Mutations in a minibinder against a Marinobacterium TetR family regulator

Target, a TetR family transcriptional regulator from Marinobacterium: MYQQAFAGFVQRMATATSAALDVSESPDVALVNFFHAIMDIYFDEDSAVGCFVFCTTVAETGNHPEFQNALHAVIEKLDAALSEYFQNAQHANLIRAESDVQALATLTQGLLQHIAIRARAGDSKEELLKRVKSGLSAILDHHCSNSLGNCE

Starting binder, 80 residues: SAEAERRAIRFIGELPYTLIENLAKAVEEKSPEHARQLEELAAEVARVINDDSLTNEEMKERLRSILRRTGRVIESYLAQ

Predicted complex (target, then binder):
């Protein structure tokens, strides 16, 4: 009973996260805000532990193969959210119809993981934010349909 | 906007929920006690992101606290 009620609760959370990034703002604004929120929770002075937990899981998978499924589950959840966002953005004409939304999602996930590694390596929050903005600008370059200056 | 930030915070809470829940499963065979601690932390994440009475700042601080405790549990598991 408790586990089934809890599993149903988890399923509702997964459904709600499909709206975590929406098309009410341009892709550059939406994605910068998303990264900023992740950094604000994971890279705060006292709570960089979220980045620590994920990065430790990655680093220890060789010695602790039991961690492989946990790592895979998080990566797949991020992939699904980013892919859905880019598909919705393309449907809303914020991203060009000919753009490869899977490639955009892959590159954006790669940027997030890069930022996590740099945070673990000791880069300041200020430096990480600069790399987020320049990385997103490069990823979105030539893909935004109706955004001037914000995606170029 | 505060609404967009709230949606992002909830998704950000769902990422650590997914990680912690699967870590609990991963460590259960070798250490049921660490698994129990991780299961409780995952349940705490779920309660926090569904507590509509929390402000965005309160929710973020609760998630940071849970993440710090999760890190200590994982460090303890790795040290044995």
């Amino acid at each position: 009973m408790y586990q089934q009620a809890f599993a149903g609760f988890v399923q509702r959370m997964a459904t709600a996260t499909s709206a975590a990034l929406d098309v009410s703002e341009s892709p550059d604004v939406a994605l910068v805000n998303f990264f900023h929120a992740i950094m604000d929770i994971y890279f705060d002075e006292d709570s960089a532990v979220g980045c620590f937990v994920f990065c430790t899981t990655v680093a220890e998978t060789g010695n602790h193969p039991e961690f492989q499924n946990a790592l895979h589950a998080v990566i797949e959840k991020l992939d699904a959210a980013l892919s859905e966002y880019f598909q919705n953005a393309q449907h809303a004409n914020l991203i060009r119809a000919e753009s490869d939304v899977q490639a955009l999602a892959t590159l954006t996930q790669g940027l997030l993981q890069h930022i996590a590694i740099r945070a673990r390596a000791g880069d300041s929050k200020e430096e990480l934010l600069k790399r987020v903005k320049s990385g997103l600008s490069a990823i979105l370059d030539h893909h935004c349909s109706n955004s001037l200056g914000n995606c170029e | 906007s505060a609404e967009a930030e709230r949606r992002a915070i909830r998704f950000i809470g769902e990422l650590p929920y997914t990680l912690i829940e699967n870590l609990a499963k991963a460590v259960e065979e070798k250490s049921p006690e660490h698994a129990r601690q991780l299961e409780e932390l995952a349940a705490e994440v779920a309660r926090v992101i569904n507590d509509d009475s929390l402000t965005n700042e309160e929710m973020k601080e609760r998630l940071r606290s849970i993440l710090r405790r999760t890190g200590r549990v994982i460090e303890s598991y790795l040290a044995q």

The site was largely helical and hydrophobic. The binder's first helix lay across target Phe34, Ile38, Tyr42, Val74, Lys77 and Leu78 and continued toward Phe67. Its second helix met target Phe9 and Met13, and its third ran from Asp40 and Ile41 past Phe52 to Phe67. Every structure and binding outcome described here was predicted by computer, not measured.

Trial 1. Mutating binder Tyr17 to Phe left the modelled interface about as good as that of the starting design, which remained the running best. Tyrosine had rested on target Met13, and phenylalanine also reached Phe6 and Phe9. The hydroxyl seemed dispensable, but the added aromatic contacts brought no benefit.

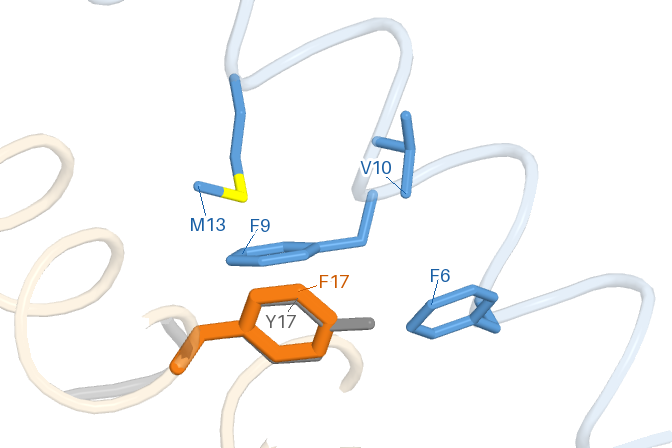
Tyr17 to Phe near target Phe6, Phe9 and Met13, with the old side chain gray, the new one orange and target residues blue. Each close-up shows one of several predicted models, with close polar atoms joined by dashes; the discussion ignores those that don't recur across predictions.

Trial 2. With binder Leu15 changed to Gln, the design was predicted to bind more weakly and was dropped. Leucine had packed against target Lys77 and Leu78, whereas glutamine only grazed these, Tyr42 and Val74. Binder Ile12 also lost its backbone hydrogen bond to target Tyr42. A polar amide probably suited this greasy surface poorly.

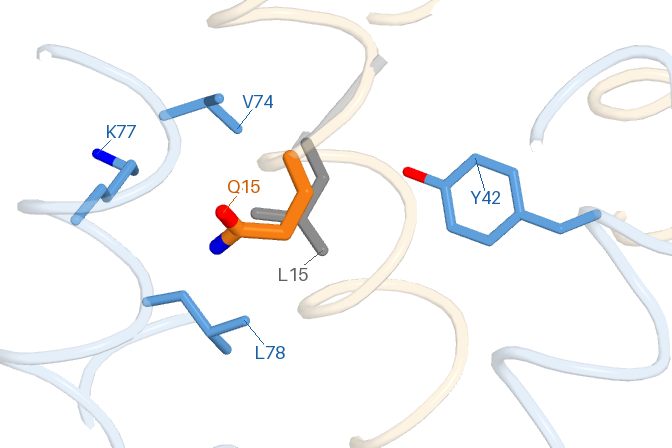
Leu15 to Gln among target Tyr42, Val74, Lys77 and Leu78.

Trial 3. Binder Leu19 to Pro made the modelled interface deteriorate, so leucine stayed. It had reached target Val53, Phe54, Ala70 and Val74. Proline kept the last two and added Ala73, but gave up Val53 and Phe54. Its short reach may have been to blame, as may its inability to donate a helical backbone hydrogen bond.

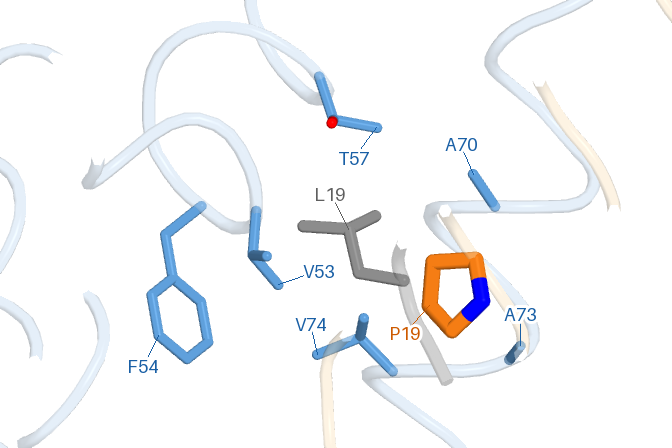
Leu19 to Pro near target Val53, Phe54, Ala70 and Val74.

Trial 4. Replacing binder Ala26 with Leu gave a design expected to be a weaker binder, and it was set aside. Alanine had fitted against target Glu66 and Phe67, while leucine kept only Glu66. Farther away, binder Ile49 and Asn50 lost touch with target Met13 and Phe9, suggesting that the extra bulk shifted the binder.

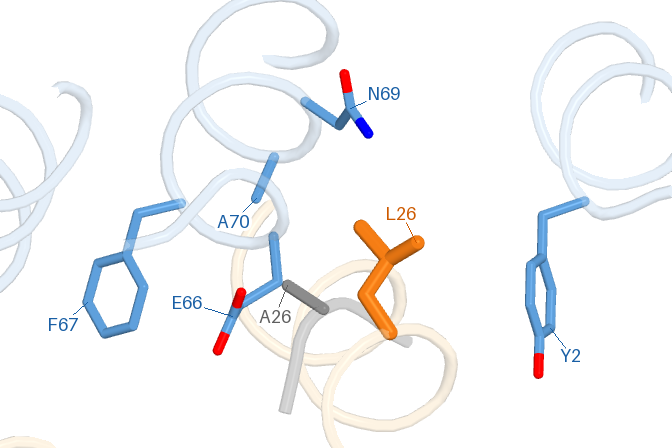
Ala26 to Leu beside target Glu66 and Phe67.

Trial 5. Binder Leu67 to Asn improved the modelled interface and became the running best. Asparagine kept leucine's contact with target Tyr42 and added Gly50. Binder Leu15 also gained target Val74, and binder Ile49 gained target Phe9. No new hydrogen bond appeared here, so the slightly smaller side chain may simply have let the helices settle better.

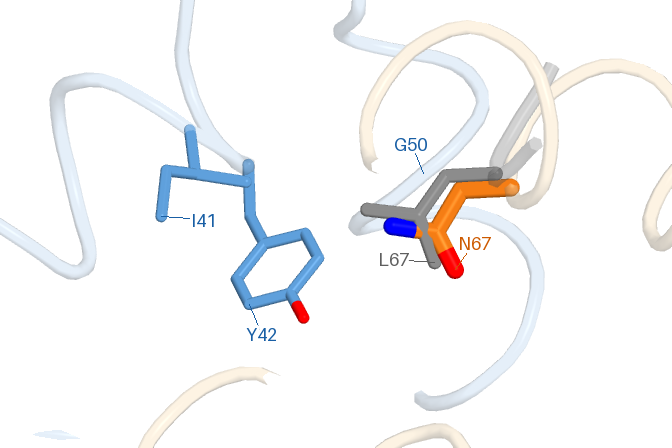
Leu67 to Asn beside target Ile41, Tyr42 and Gly50.

Trial 6. Mutating binder Glu14 to Tyr was inferior by the score to the new running best and was not kept. Glutamate had formed a salt bridge with target Lys77 and a hydrogen bond to the Met13 backbone. Tyrosine lost both, instead touching target Val10 and Ala14 and hydrogen bonding to Lys77. A neutral hydroxyl was probably a poor substitute for the charge pair.

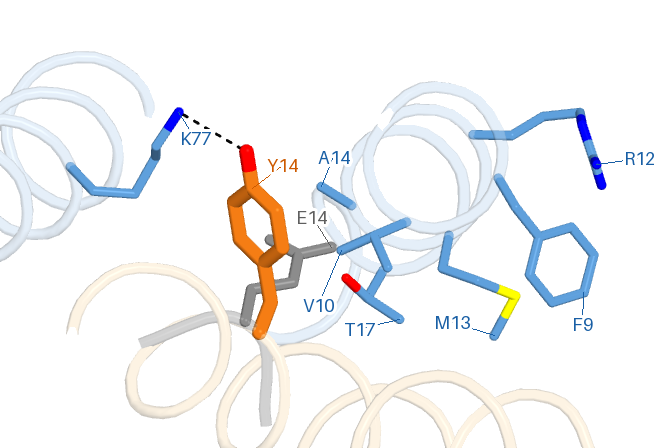
Glu14 to Tyr near target Val10, Met13, Ala14 and Lys77.

Trial 7. Once binder Pro16 was changed to Ile, the design was predicted to bind more tightly, and it became the running best, with Asn67 retained. Both residues packed against target Tyr42. Binder Phe11 gained target Lys77, binder Glu14 gained a hydrogen bond to target Thr17, and binder Arg64 reached target Asp44 while losing its Asp40 salt bridge. Removing proline plausibly made the helix more regular while preserving a hydrophobic contact.

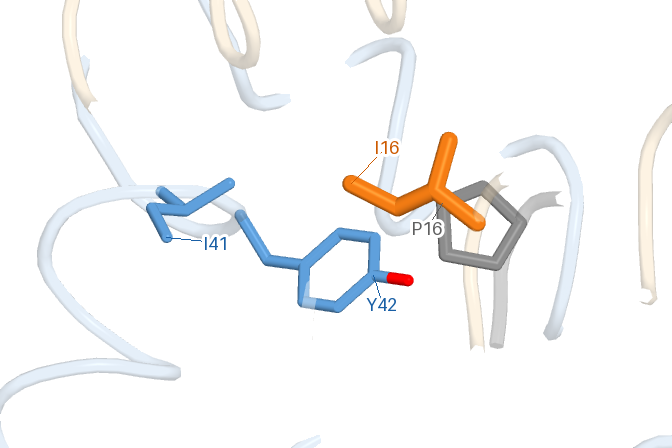
Pro16 to Ile beside target Ile41 and Tyr42.

Trial 8. Binder Ala8 to Ile scored about level with the running best and was not adopted. Alanine had only skimmed target Ala20, Phe34 and Ala37, whereas isoleucine packed against Leu21, Asn33 and Phe34. Binder Phe11 and Ala26 lost target Thr17 and Phe67 respectively, which may have offset the added packing.

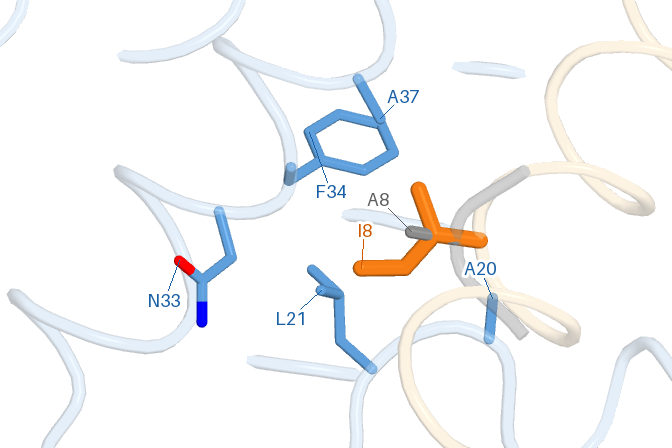
Ala8 to Ile near target Leu21, Asn33 and Phe34.

Trial 9. Shortening binder Glu21 to Asp left predicted binding essentially unchanged, and glutamate stayed. Neither acid held a lasting contact with the target. Binder Glu14 switched its hydrogen bond from target Thr17 to Ser18, with no evident consequence.

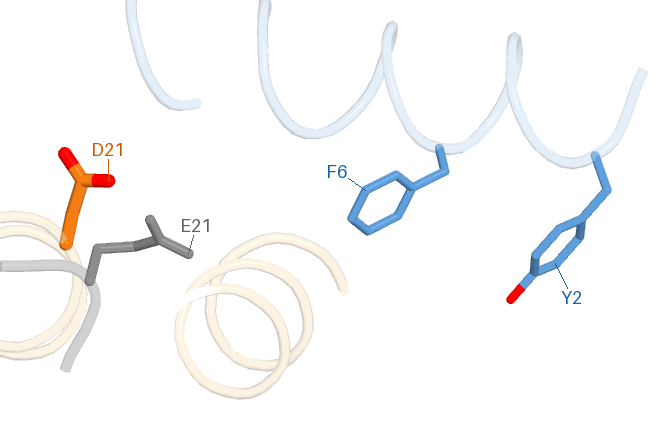
Glu21 to Asp, with target Tyr2 and Phe6.

Trial 10. With binder Lys30 mutated to Arg, the design was expected to bind about as well as the running best, which stood. Lysine had no persistent partner, and arginine merely brushed target His64 and Glu66. Having an opposite charge nearby did not produce a salt bridge.

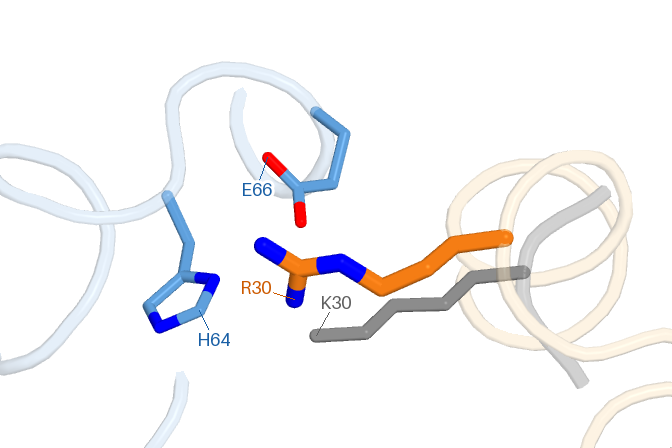
Lys30 to Arg near target His64 and Glu66.

Trial 11. Binder Asn22 to Gly made no real difference to the score and was not carried forward. Asparagine had rested on target Ala70, which glycine scarcely reached. That contact apparently contributed little.

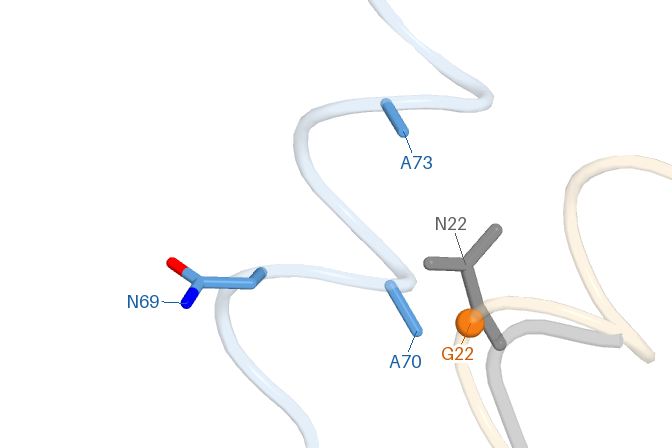
Asn22 to Gly near target Asn69, Ala70 and Ala73.

Trial 12. After binder Glu40 was changed to Ala, the modelled interface held steady, and the running best was retained. Neither side chain on this second-helix position engaged the target, which probably explains why the charge was dispensable.

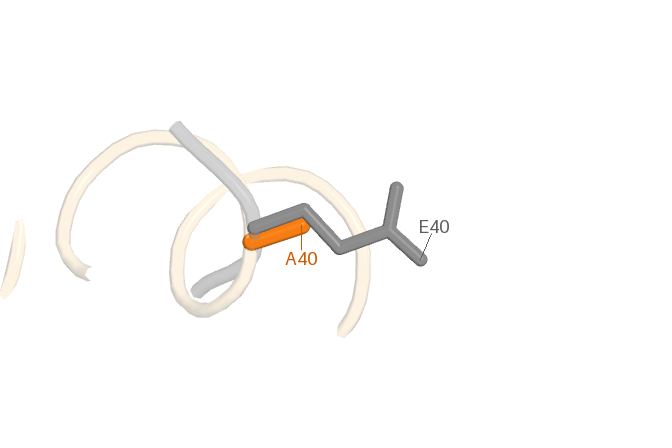
Glu40 to Ala, with no target residue close enough to draw.

Trial 13. Binder Glu75 to Asn was predicted to bind much as the running best did and was passed over. Both side chains lay against target Phe52, so this contact did not seem to need a negative charge.

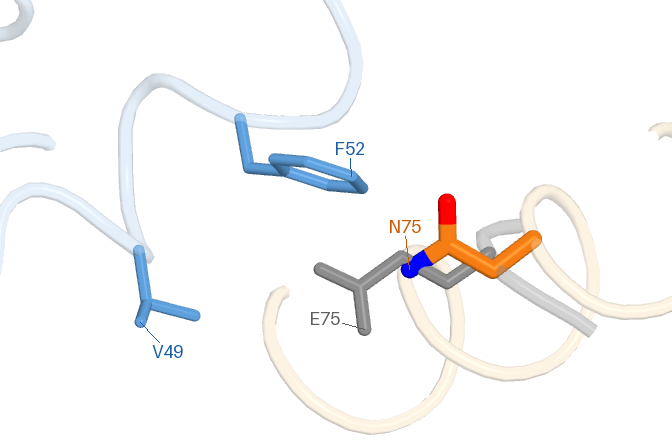
Glu75 to Asn beside target Val49 and Phe52.

Trial 14. Mutating binder Phe11 to Lys produced a design expected to be a weaker binder, and it was discarded. The ring had nestled among target Thr17, Ala20, Phe34, Lys77, Leu78 and Ala81, and lysine kept only Phe34 and Ala81. Binder Glu14 also lost its salt bridge to target Lys77. A slender, charged chain probably could not fill this mostly nonpolar pocket, and may have been repelled by Lys77.

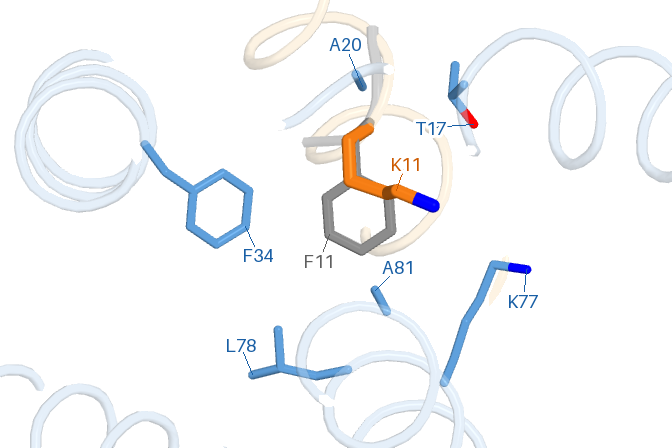
Phe11 to Lys among target Thr17, Ala20, Phe34, Lys77, Leu78 and Ala81.

Trial 15. Binder Asp52 to Pro was neither superior nor inferior by the score, and aspartate stayed. Neither residue had a stable target contact. The position lay in a loop, where proline is generally easier to accommodate than within a helix.

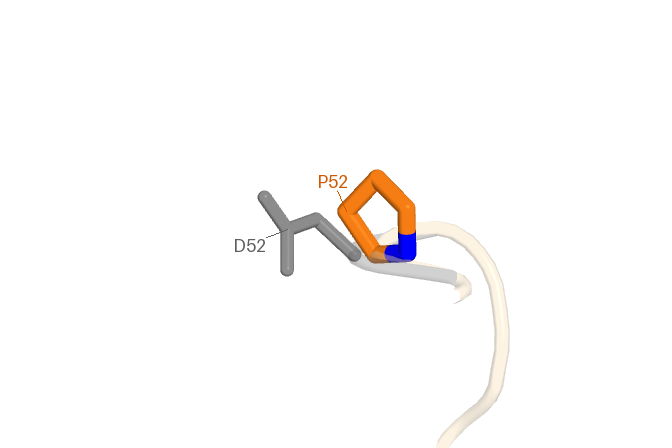
Asp52 to Pro, with no target residue close enough to draw.

Trial 16. Changing binder His34 to Asn had no appreciable effect on predicted binding, leaving the running best in place. Neither residue settled against the target, and contacts elsewhere were unaltered.

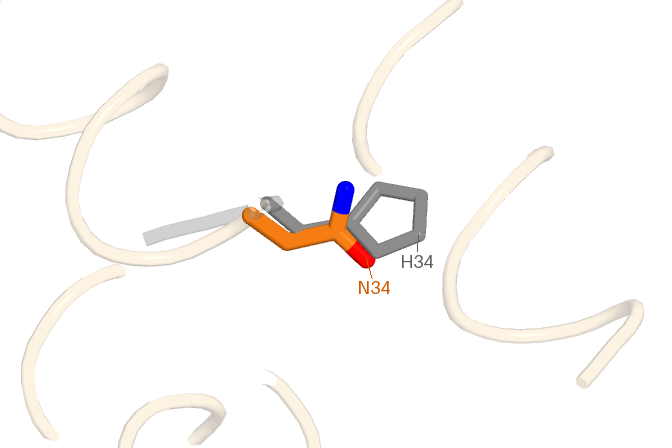
His34 to Asn, with no target residue close enough to draw.

Trial 17. With binder Glu75 mutated to Lys, the modelled interface was about equally good, and glutamate was kept. Lysine leaned on target Phe52 just as glutamate and asparagine had. The contact appeared indifferent to charge, perhaps because it used the side chain's carbon atoms.

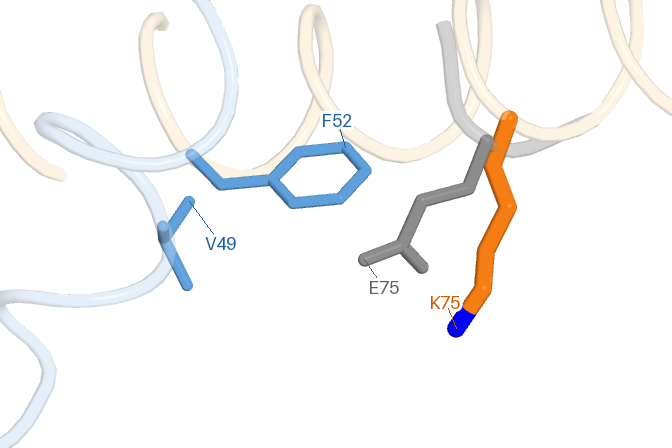
Glu75 to Lys beside target Val49 and Phe52.

The best design overall combined Leu67 to Asn with Pro16 to Ile. It was far superior to the start by the score, and its interface was predicted with confidence.

Final binder: SAEAERRAIRFIGELIYTLIENLAKAVEEKSPEHARQLEELAAEVARVINDDSLTNEEMKERLRSINRRTGRVIESYLAQ

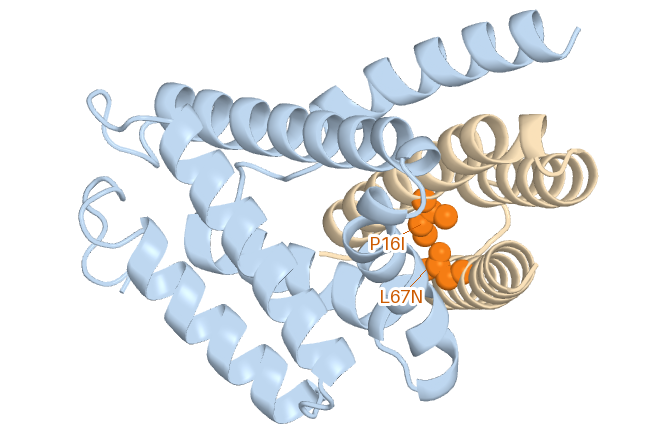
The final complex, with the target pale blue, the binder pale orange and the side chains that differ from the start as orange spheres.

For this target, the predictions favor a first helix with a hydrophobic face: an aromatic ring at binder position 11 in the pocket lined by target Phe34 and Leu78, leucine at 15 against target Lys77 and Leu78, and leucine at 19 reaching target Val53 and Phe54. They also favor an acid at binder 14 to pair with target Lys77, and a small residue at binder 26 beside target Phe67. Around target Tyr42, they prefer isoleucine to proline at binder 16 and asparagine to leucine at binder 67. Binder Ile12, Leu23, Lys60, Arg64, Tyr77 and Leu78 also contributed contacts, though their importance went untested.

The models argue against polar or charged replacements at binder 11 and 15, proline within the contacting helix, loss of the charge at 14 and added bulk at 26. The mutations tried at binder 8, 17, 21, 22, 30, 34, 40, 52 and 75 were tolerated but offered no predicted gain.